Side chains at the interface of a minibinder and a TetR-like regulator

The starting design is a 63-residue minibinder that lays its second and third helices, with neighboring loops, against a putative TetR-like transcriptional regulator from Vibrio. All structures here are computed, and every statement about binding is a prediction drawn from the modeled interface, with nothing measured.

Target: MRLSKTKLKIIEAANTLFYQQGYEHTALSQIANEVGISKGNFYHHYKTKDDILEAVLNQRLVMVEEALVSWESEHKQPELRIRSFIQSAVATQSQTQKFGCPIGSLTAELNKLTHPSQNEMKRFFALFRNWLSKQFEELGFQSQADQYAVHLITQSQGAALLAQTFEDESIVSEQAERMESWLSELIERKTS

Starting design: MTLREQLDEVADRYADKMGLTPEQRESLKRMFRRISERTGIDDAGDVMLYASSHLGFLLLPAQ

This is the structural model for those sequences.
Amino acid sequence: MRLSKTKLKIIEAANTLFYQQGYEHTALSQIANEVGISKGNFYHHYKTKDDILEAVLNQRLVMVEEALVSWESEHKQPELRIRSFIQSAVATQSQTQKFGCPIGSLTAELNKLTHPSQNEMKRFFALFRNWLSKQFEELGFQSQADQYAVHLITQSQGAALLAQTFEDESIVSEQAERMESWLSELIERKTS
Amino acid sequence: MTLREQLDEVADRYADKMGLTPEQRESLKRMFRRISERTGIDDAGDVMLYASSHLGFLLLPAQ
Repeated sequence: MRLSKTKLKIIEAANTLFYQQGYEHTALSQIANEVGISKGNFYHHYKTKDDILEAVLNQRLVMVEEALVSWESEHKQPELRIRSFIQSAVATQSQTQKFGCPIGSLTAELNKLTHPSQNEMKRFFALFRNWLSKQFEELGFQSQADQYAVHLITQSQGAALLAQTFEDESIVSEQAERMESWLSELIERKTS
Repeated sequence: MTLREQLDEVADRYADKMGLTPEQRESLKRMFRRISERTGIDDAGDVMLYASSHLGFLLLPAQ
């Protein structure tokens, strides 16, 4: 079914609230108030917070997939594609120092709650893991490709956690520089 | 004006505002077309609303 403008506003408000204050701490009334609609009008679109979470996760998944496609079309060299992944963390570092990683933080919350959607969060990490692994294979690192993909994801999540913990966005950009240097050294060793 | 032309126009306005490279501009246009196709959203402003909070993450300037 086609998304109405009201459903889009609900999804966007929920996406923001789930990121900034957490899924469990977000009430349906807060979402309705943020959109500026009545409770009755809200229930025409979504019956439960879980229905809204599913819609938010679908939107986030669409946008992650589109990011990967865009980076591939902008850069034909796999090294530059990997650098786009690394630099995407820097692009959001001011939000990250406040609220953490939107994927990682929600994953941790849903796992703690033993929420049914915790398995859906695996799809986000698998998308990045598989995509990065493909880039490392194209660079000639077939046997280590998955290890290197997991390494970058691990470093990105650690940087986000520490940036939030210390309220210091520069941790993201400093770790991005280290990830880029690591990538350069890796490629240089292969070609030398 | 067709939906495709309206989507391209909204993408161009965002690209001008944010100073996107030619490659990023074309990527954004393709992205908006794909979002419209896969979600069924047929209003260009609504495609922009759907994508809006994610665009900073997705479209890095070429350095």

The binder's second helix runs along target M63 to E74, with binder R34 and R38 pairing with glutamates. Binder D42 and D46 form salt bridges to target R2 and K5. On the third helix, binder Y50, A51, H54 and L58 gather around target M63, while binder F57 and L60 reach target S88. Substitutions always refer to the binder, and each mutant is built on and compared with the current lead, initially this design.

The mutant D42->Y/D46->I/A51->D/H54->W is predicted to bind far worse, and the model cannot place it reliably. It removes the charges that paired with target R2 and K5, and puts a carboxylate and a bulky indole beside target M63. Any of these could be costly.

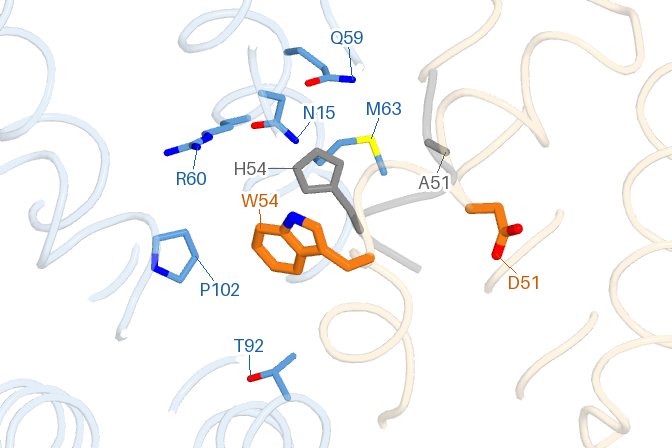
H54->W and A51->D overlaid on the earlier pose near target Q59 and M63, with old side chains gray, new ones orange and target residues blue. Only one of the repeated predictions is pictured each time, with dashes for its possible hydrogen bonds; a bond that most other predictions lack is treated as absent in the text.

R38->H/L58->I is predicted to bind better and becomes the current lead. Binder H38 gives up the arginine's salt bridges to target E65 and E66. Binder I58 leaves target M63 but still rests on A67 and keeps its backbone hydrogen bond to W71. Binder Q24 now hydrogen-bonds to target E74, and binder S27 switches its bonding to target S70. With contacts both lost and gained, the source of the improvement is unclear.

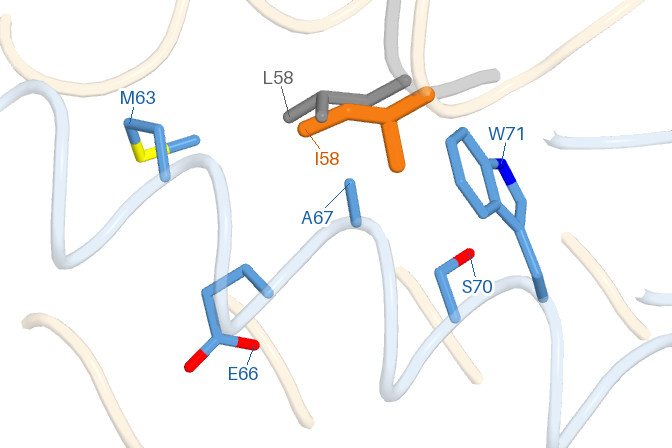
L58->I beside target M63, A67 and W71.

For E23->K/Q24->E/S53->H/I58->K, the prediction is much worse binding, with no dependable pose. Binder Q24 had bonded to target E74, which a glutamate would probably repel, and lysine brings a charge where binder I58 met the nonpolar target A67. The substitutions at 23 and 53 replace only glancing contacts.

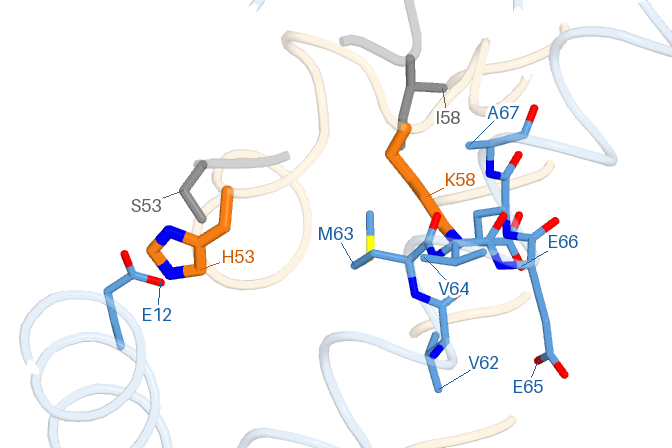
I58->K and S53->H overlaid on the earlier pose near target E12, M63 and A67.

E23->Q/Y50->F is predicted to bind worse. Binder Q23 gains hydrogen bonds to the backbone of target S73 and E74, but binder Q24 lets go of E74. Binder F50 retains most of the tyrosine's packing, though without the hydroxyl it no longer meets target L3. Either loss could explain the decline.

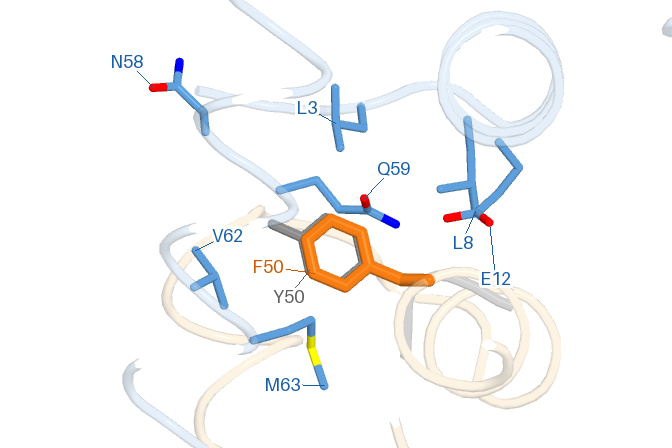
Y50->F among target L3, L8, Q59 and M63.

H38->K/H54->Y/F57->A/A62->V is predicted to bind better, and it takes over as the current lead. Binder K38 restores salt bridges to target E65 and E66. Where binder H54 touched only target M63, the longer tyrosine also lies against Q59 and R60 and hydrogen-bonds to N15 and Q59. Binder A57 surrenders the phenylalanine's packing on target A67 and T92, and position 62 makes no lasting contact either way. K38 and Y54 are plausible contributors, though neither is tested alone.

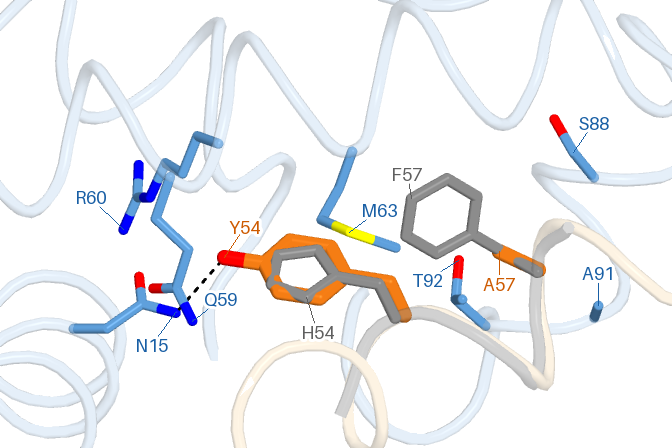
H54->Y and F57->A near target N15, Q59, M63 and T92.

With L59->M/L60->A, predicted binding is about the same, so the lead stays. Binder position 59 only grazes target S70 with either side chain. Binder A60 keeps target Q87 but loses S84 and S88, which binder V62 and A57 pick up, perhaps compensating.

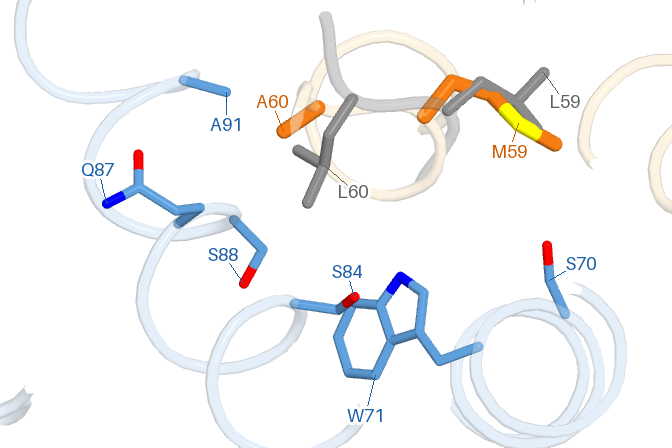
L60->A and L59->M near target S70, S84, Q87 and S88.

S27->Y/L60->A is predicted to bind far worse. Binder S27 had hydrogen-bonded to target S70, whereas the tyrosine merely brushes S70 and S73. Binder A60 again holds only target Q87. Since that alanine was tolerated in the previous mutant, suspicion falls on the large ring at 27.

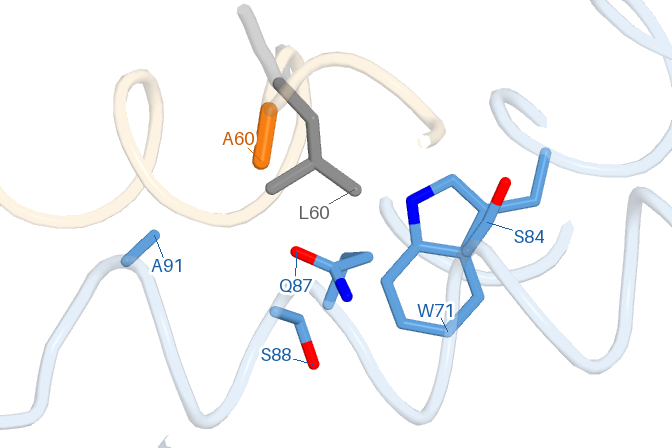
L60->A beside target S84, Q87 and S88.

Predicted binding is also much worse for R34->K/Y54->T. Binder K34 still touches target E66 but loses the salt bridge. Binder T54 keeps hydrogen bonds to target N15 and Q59, yet lacks the ring that covered Q59 and R60. The binder shifts, and its Q24 and S27 lose their hydrogen bonds. Preserving the polar bonds at 54 is evidently not enough here.

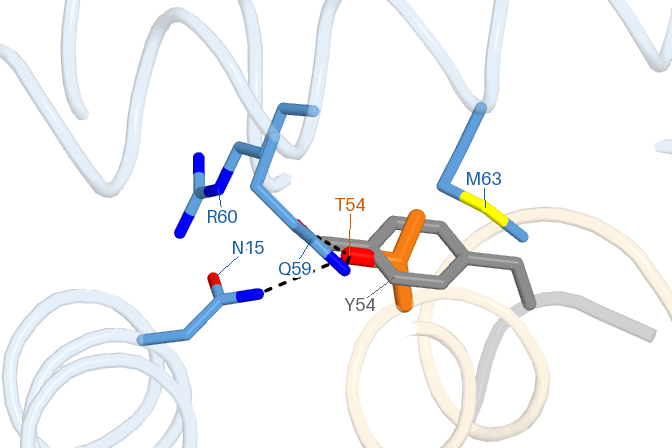
Y54->T beside target N15, Q59, R60 and M63.

G40->W/Y54->L is predicted to bind far worse and finds no settled position. Leucine has no polar group to replace the bonds from binder Y54 to target N15 and Q59. Tryptophan may also strain the binder loop near target R2, since glycine allows backbone shapes that other residues resist.

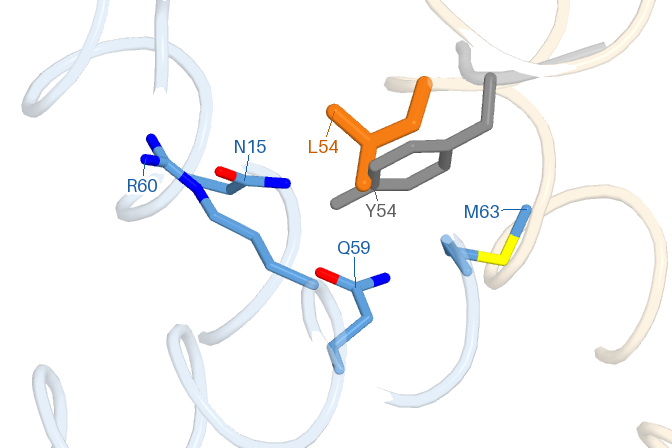
Y54->L near target N15, Q59 and M63.

The mutant R30->K/I35->V/T39->I/Y50->M is predicted to bind worse. Binder K30 loses the hydrogen bond to target S73, and binder V35 trades target M63 for E66. Binder I39 moves from target L3 to Q59 and V62, leaving binder G40 to bond with the L3 backbone. Binder M50 gains target E12 but loses L3, V62 and the backbone bond to Q59. Looser packing around target L3 and M63 may be the cost.

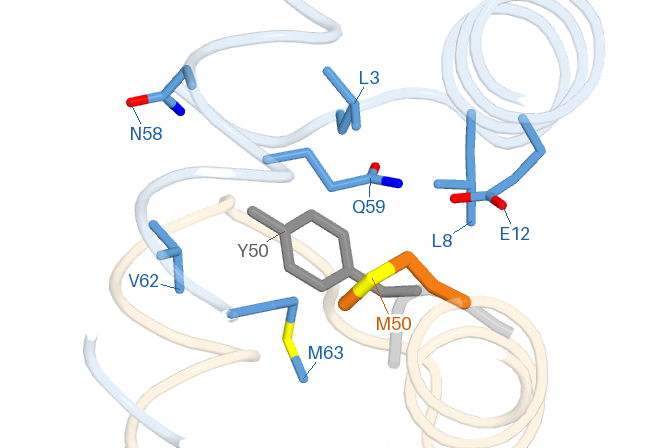
Y50->M among target L3, L8, E12, Q59 and M63.

I58->V/L59->F leaves predicted binding essentially unchanged and is not carried forward. Binder V58 reproduces the isoleucine's contacts with target A67 and W71, so a smaller branched, nonpolar side chain seems adequate. Binder F59 settles against target S70 without evident net benefit.

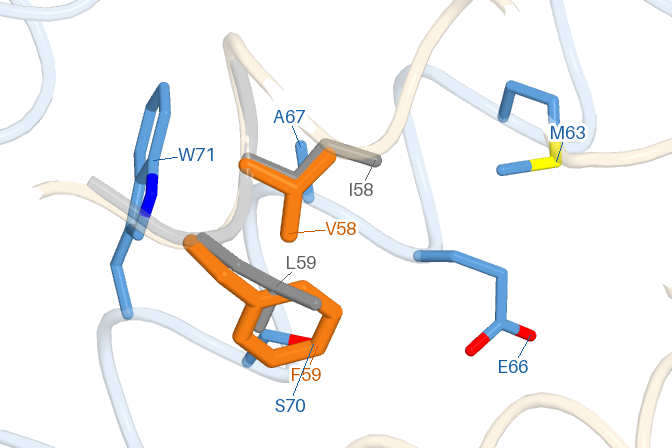
I58->V and L59->F near target A67, S70 and W71.

Much worse binding is predicted for M31->L/L49->V/I58->T/L60->G, whose placement is uncertain. All four original residues were in contact: binder M31 with target E66, binder L49 with target L8, binder I58 with target A67, and binder L60 with target S84, Q87 and S88. Trimming or reshaping so much nonpolar surface together may be too disruptive.

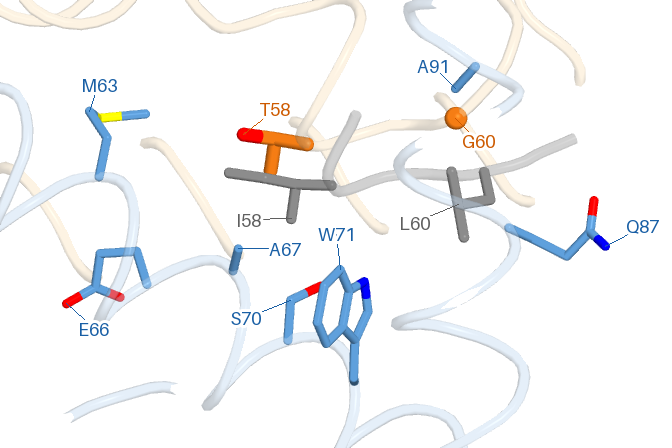
I58->T and L60->G near target A67, W71 and Q87.

I41->M/A51->V is predicted to bind far worse, again without a trustworthy pose. Binder I41 had rested on target L3, and binder A51 on target M63. Both replacements remain nonpolar, which suggests that shape matters at one or both sites. Valine, for instance, branches close to the backbone and suits a helix less well than alanine.

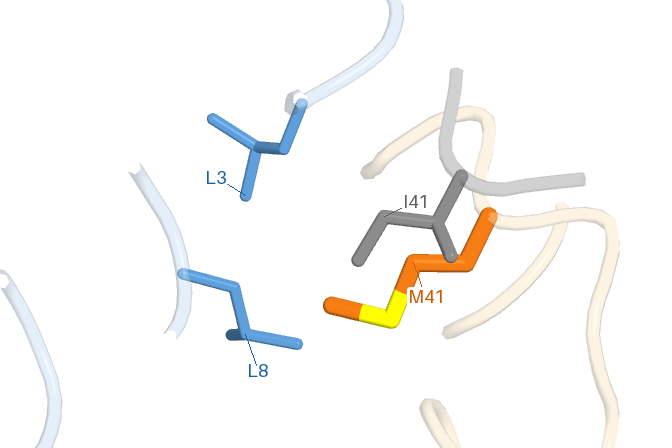
I41->M beside target L3 and L8.

For Y54->F/I58->G, binding is predicted to be much worse, and no convincing complex emerges. Phenylalanine keeps the ring of binder Y54 but lacks a hydroxyl to offer target N15 and Q59. Glycine removes the side chain that met target A67 and may loosen the binder helix. The two effects cannot be separated.

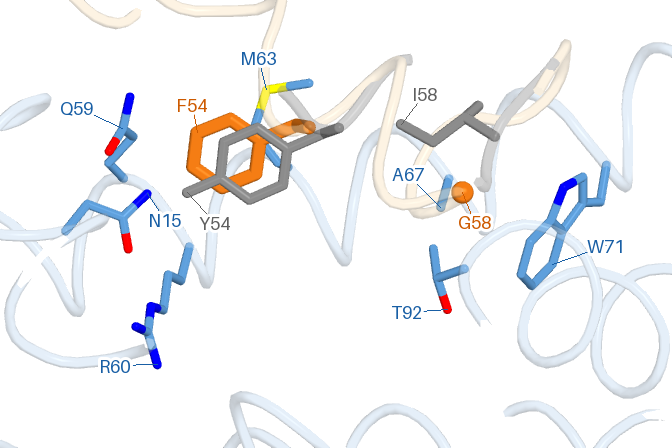
Y54->F and I58->G overlaid on the earlier pose near target N15, Q59 and A67.

S27->T/Y50->N is predicted to bind far worse, with its position unresolved. A short, polar asparagine is unlikely to span target L3, L8, V62 and M63 as binder Y50 does. Threonine keeps a hydroxyl at 27, but its extra methyl could disturb the bond to target S70.

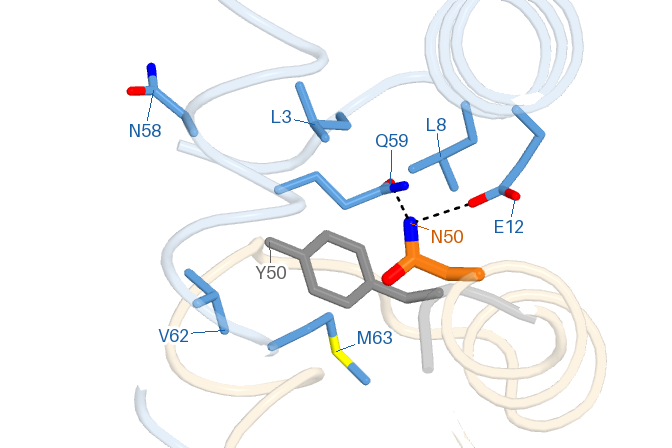
Y50->N among target L3, L8, V62 and M63.

A51->G/S53->M is predicted to bind worse. Without the alanine's methyl, binder position 51 scarcely reaches target M63. Binder M53, like the serine, only skims target E12, now along with N15 and T16. Packing also lapses between binder D46 and target K5, and between binder L60 and target S88.

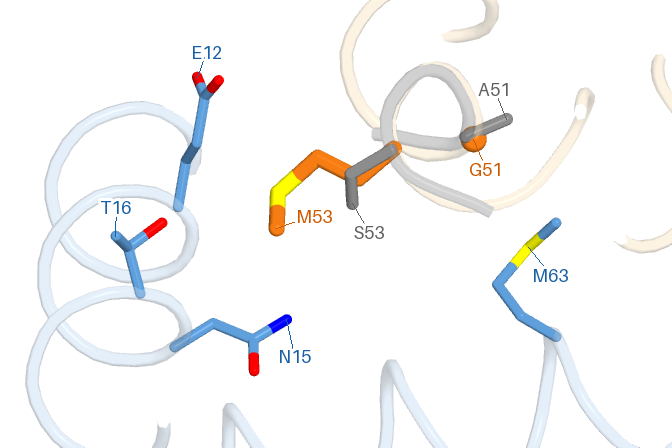
S53->M and A51->G near target E12, N15, T16 and M63.

The prediction for Q24->M/D46->Y/A51->M/Y54->N is far worse binding. Binder M24 abandons target E74, and binder Y46 touches target K5 and L8 without the salt bridge. Binder M51 stays on target M63, which is also the only partner left to binder N54. A few contacts form elsewhere, but apparently cannot offset polar losses along the whole interface.

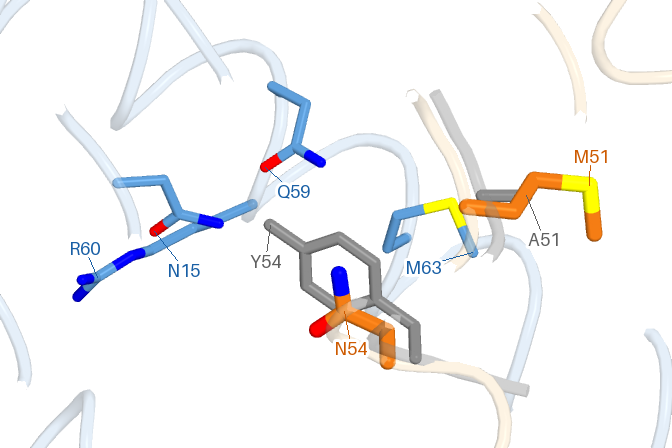
Y54->N and A51->M near target N15, Q59, R60 and M63.

A51->M/S53->N is predicted to bind worse. Binder M51 meets target M63 as alanine did, and binder N53 makes only faint contact with target E12 and T16. However, binder I35 slides from target M63 to E66, and binder Y54 loses target R60, so the larger methionine may be displacing its neighbors.

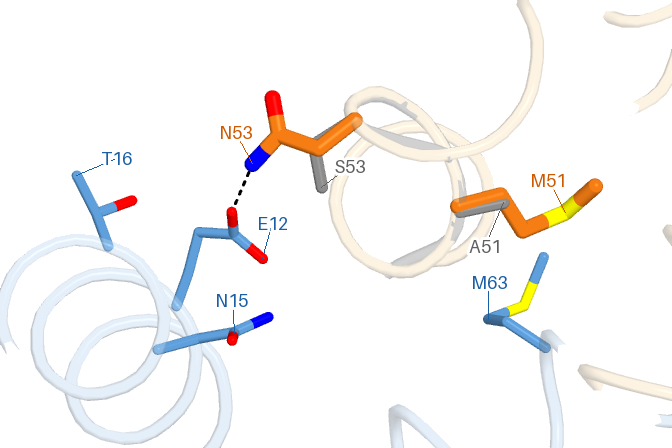
A51->M and S53->N near target E12, T16 and M63.

The best design overall carries R38->K/H54->Y/F57->A/L58->I/A62->V relative to the start. It has a confidently modeled interface and is predicted to bind far better than the starting design.

Final design: MTLREQLDEVADRYADKMGLTPEQRESLKRMFRRISEKTGIDDAGDVMLYASSYLGAILLPVQ

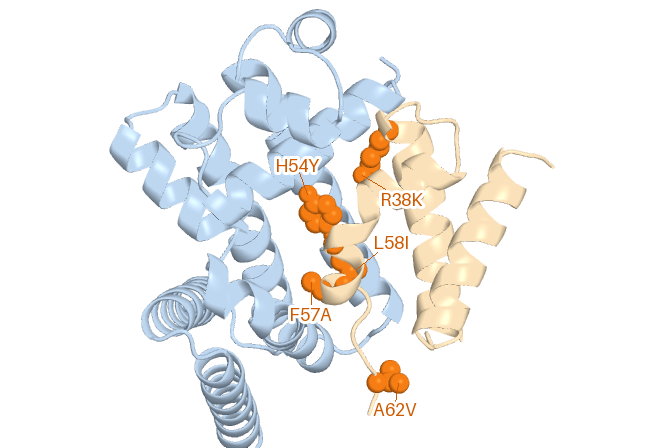
The whole final complex, with the target pale blue, the binder pale orange and side chains that differ from the start as orange spheres.

The predictions favor a closely fitted core around target M63, with the caution that every mutant changes several residues. They favor tyrosine at binder 50, reaching target L3 and L8, and at binder 54, combining ring packing with hydrogen bonds to target N15 and Q59. Alanine suits binder 51, where mutants with larger or smaller residues all fare worse. Isoleucine suits binder 35 and 41, and isoleucine or valine binder 58.

Around that core, the predictions favor complementary charges: binder R34 and K38 against target E66 and, for K38, E65, and binder D42, D43 and D46 against target R2 and K5. Binder Q24, S27 and R30 supply hydrogen bonds to target E74, S70 and S73. Binder 57, 59 and 60 appear more forgiving. The changes to avoid, by these predictions, are bulk at binder 27, charge or glycine at 58, removal of the salt bridges to the target's N terminus, and replacement of either interface tyrosine.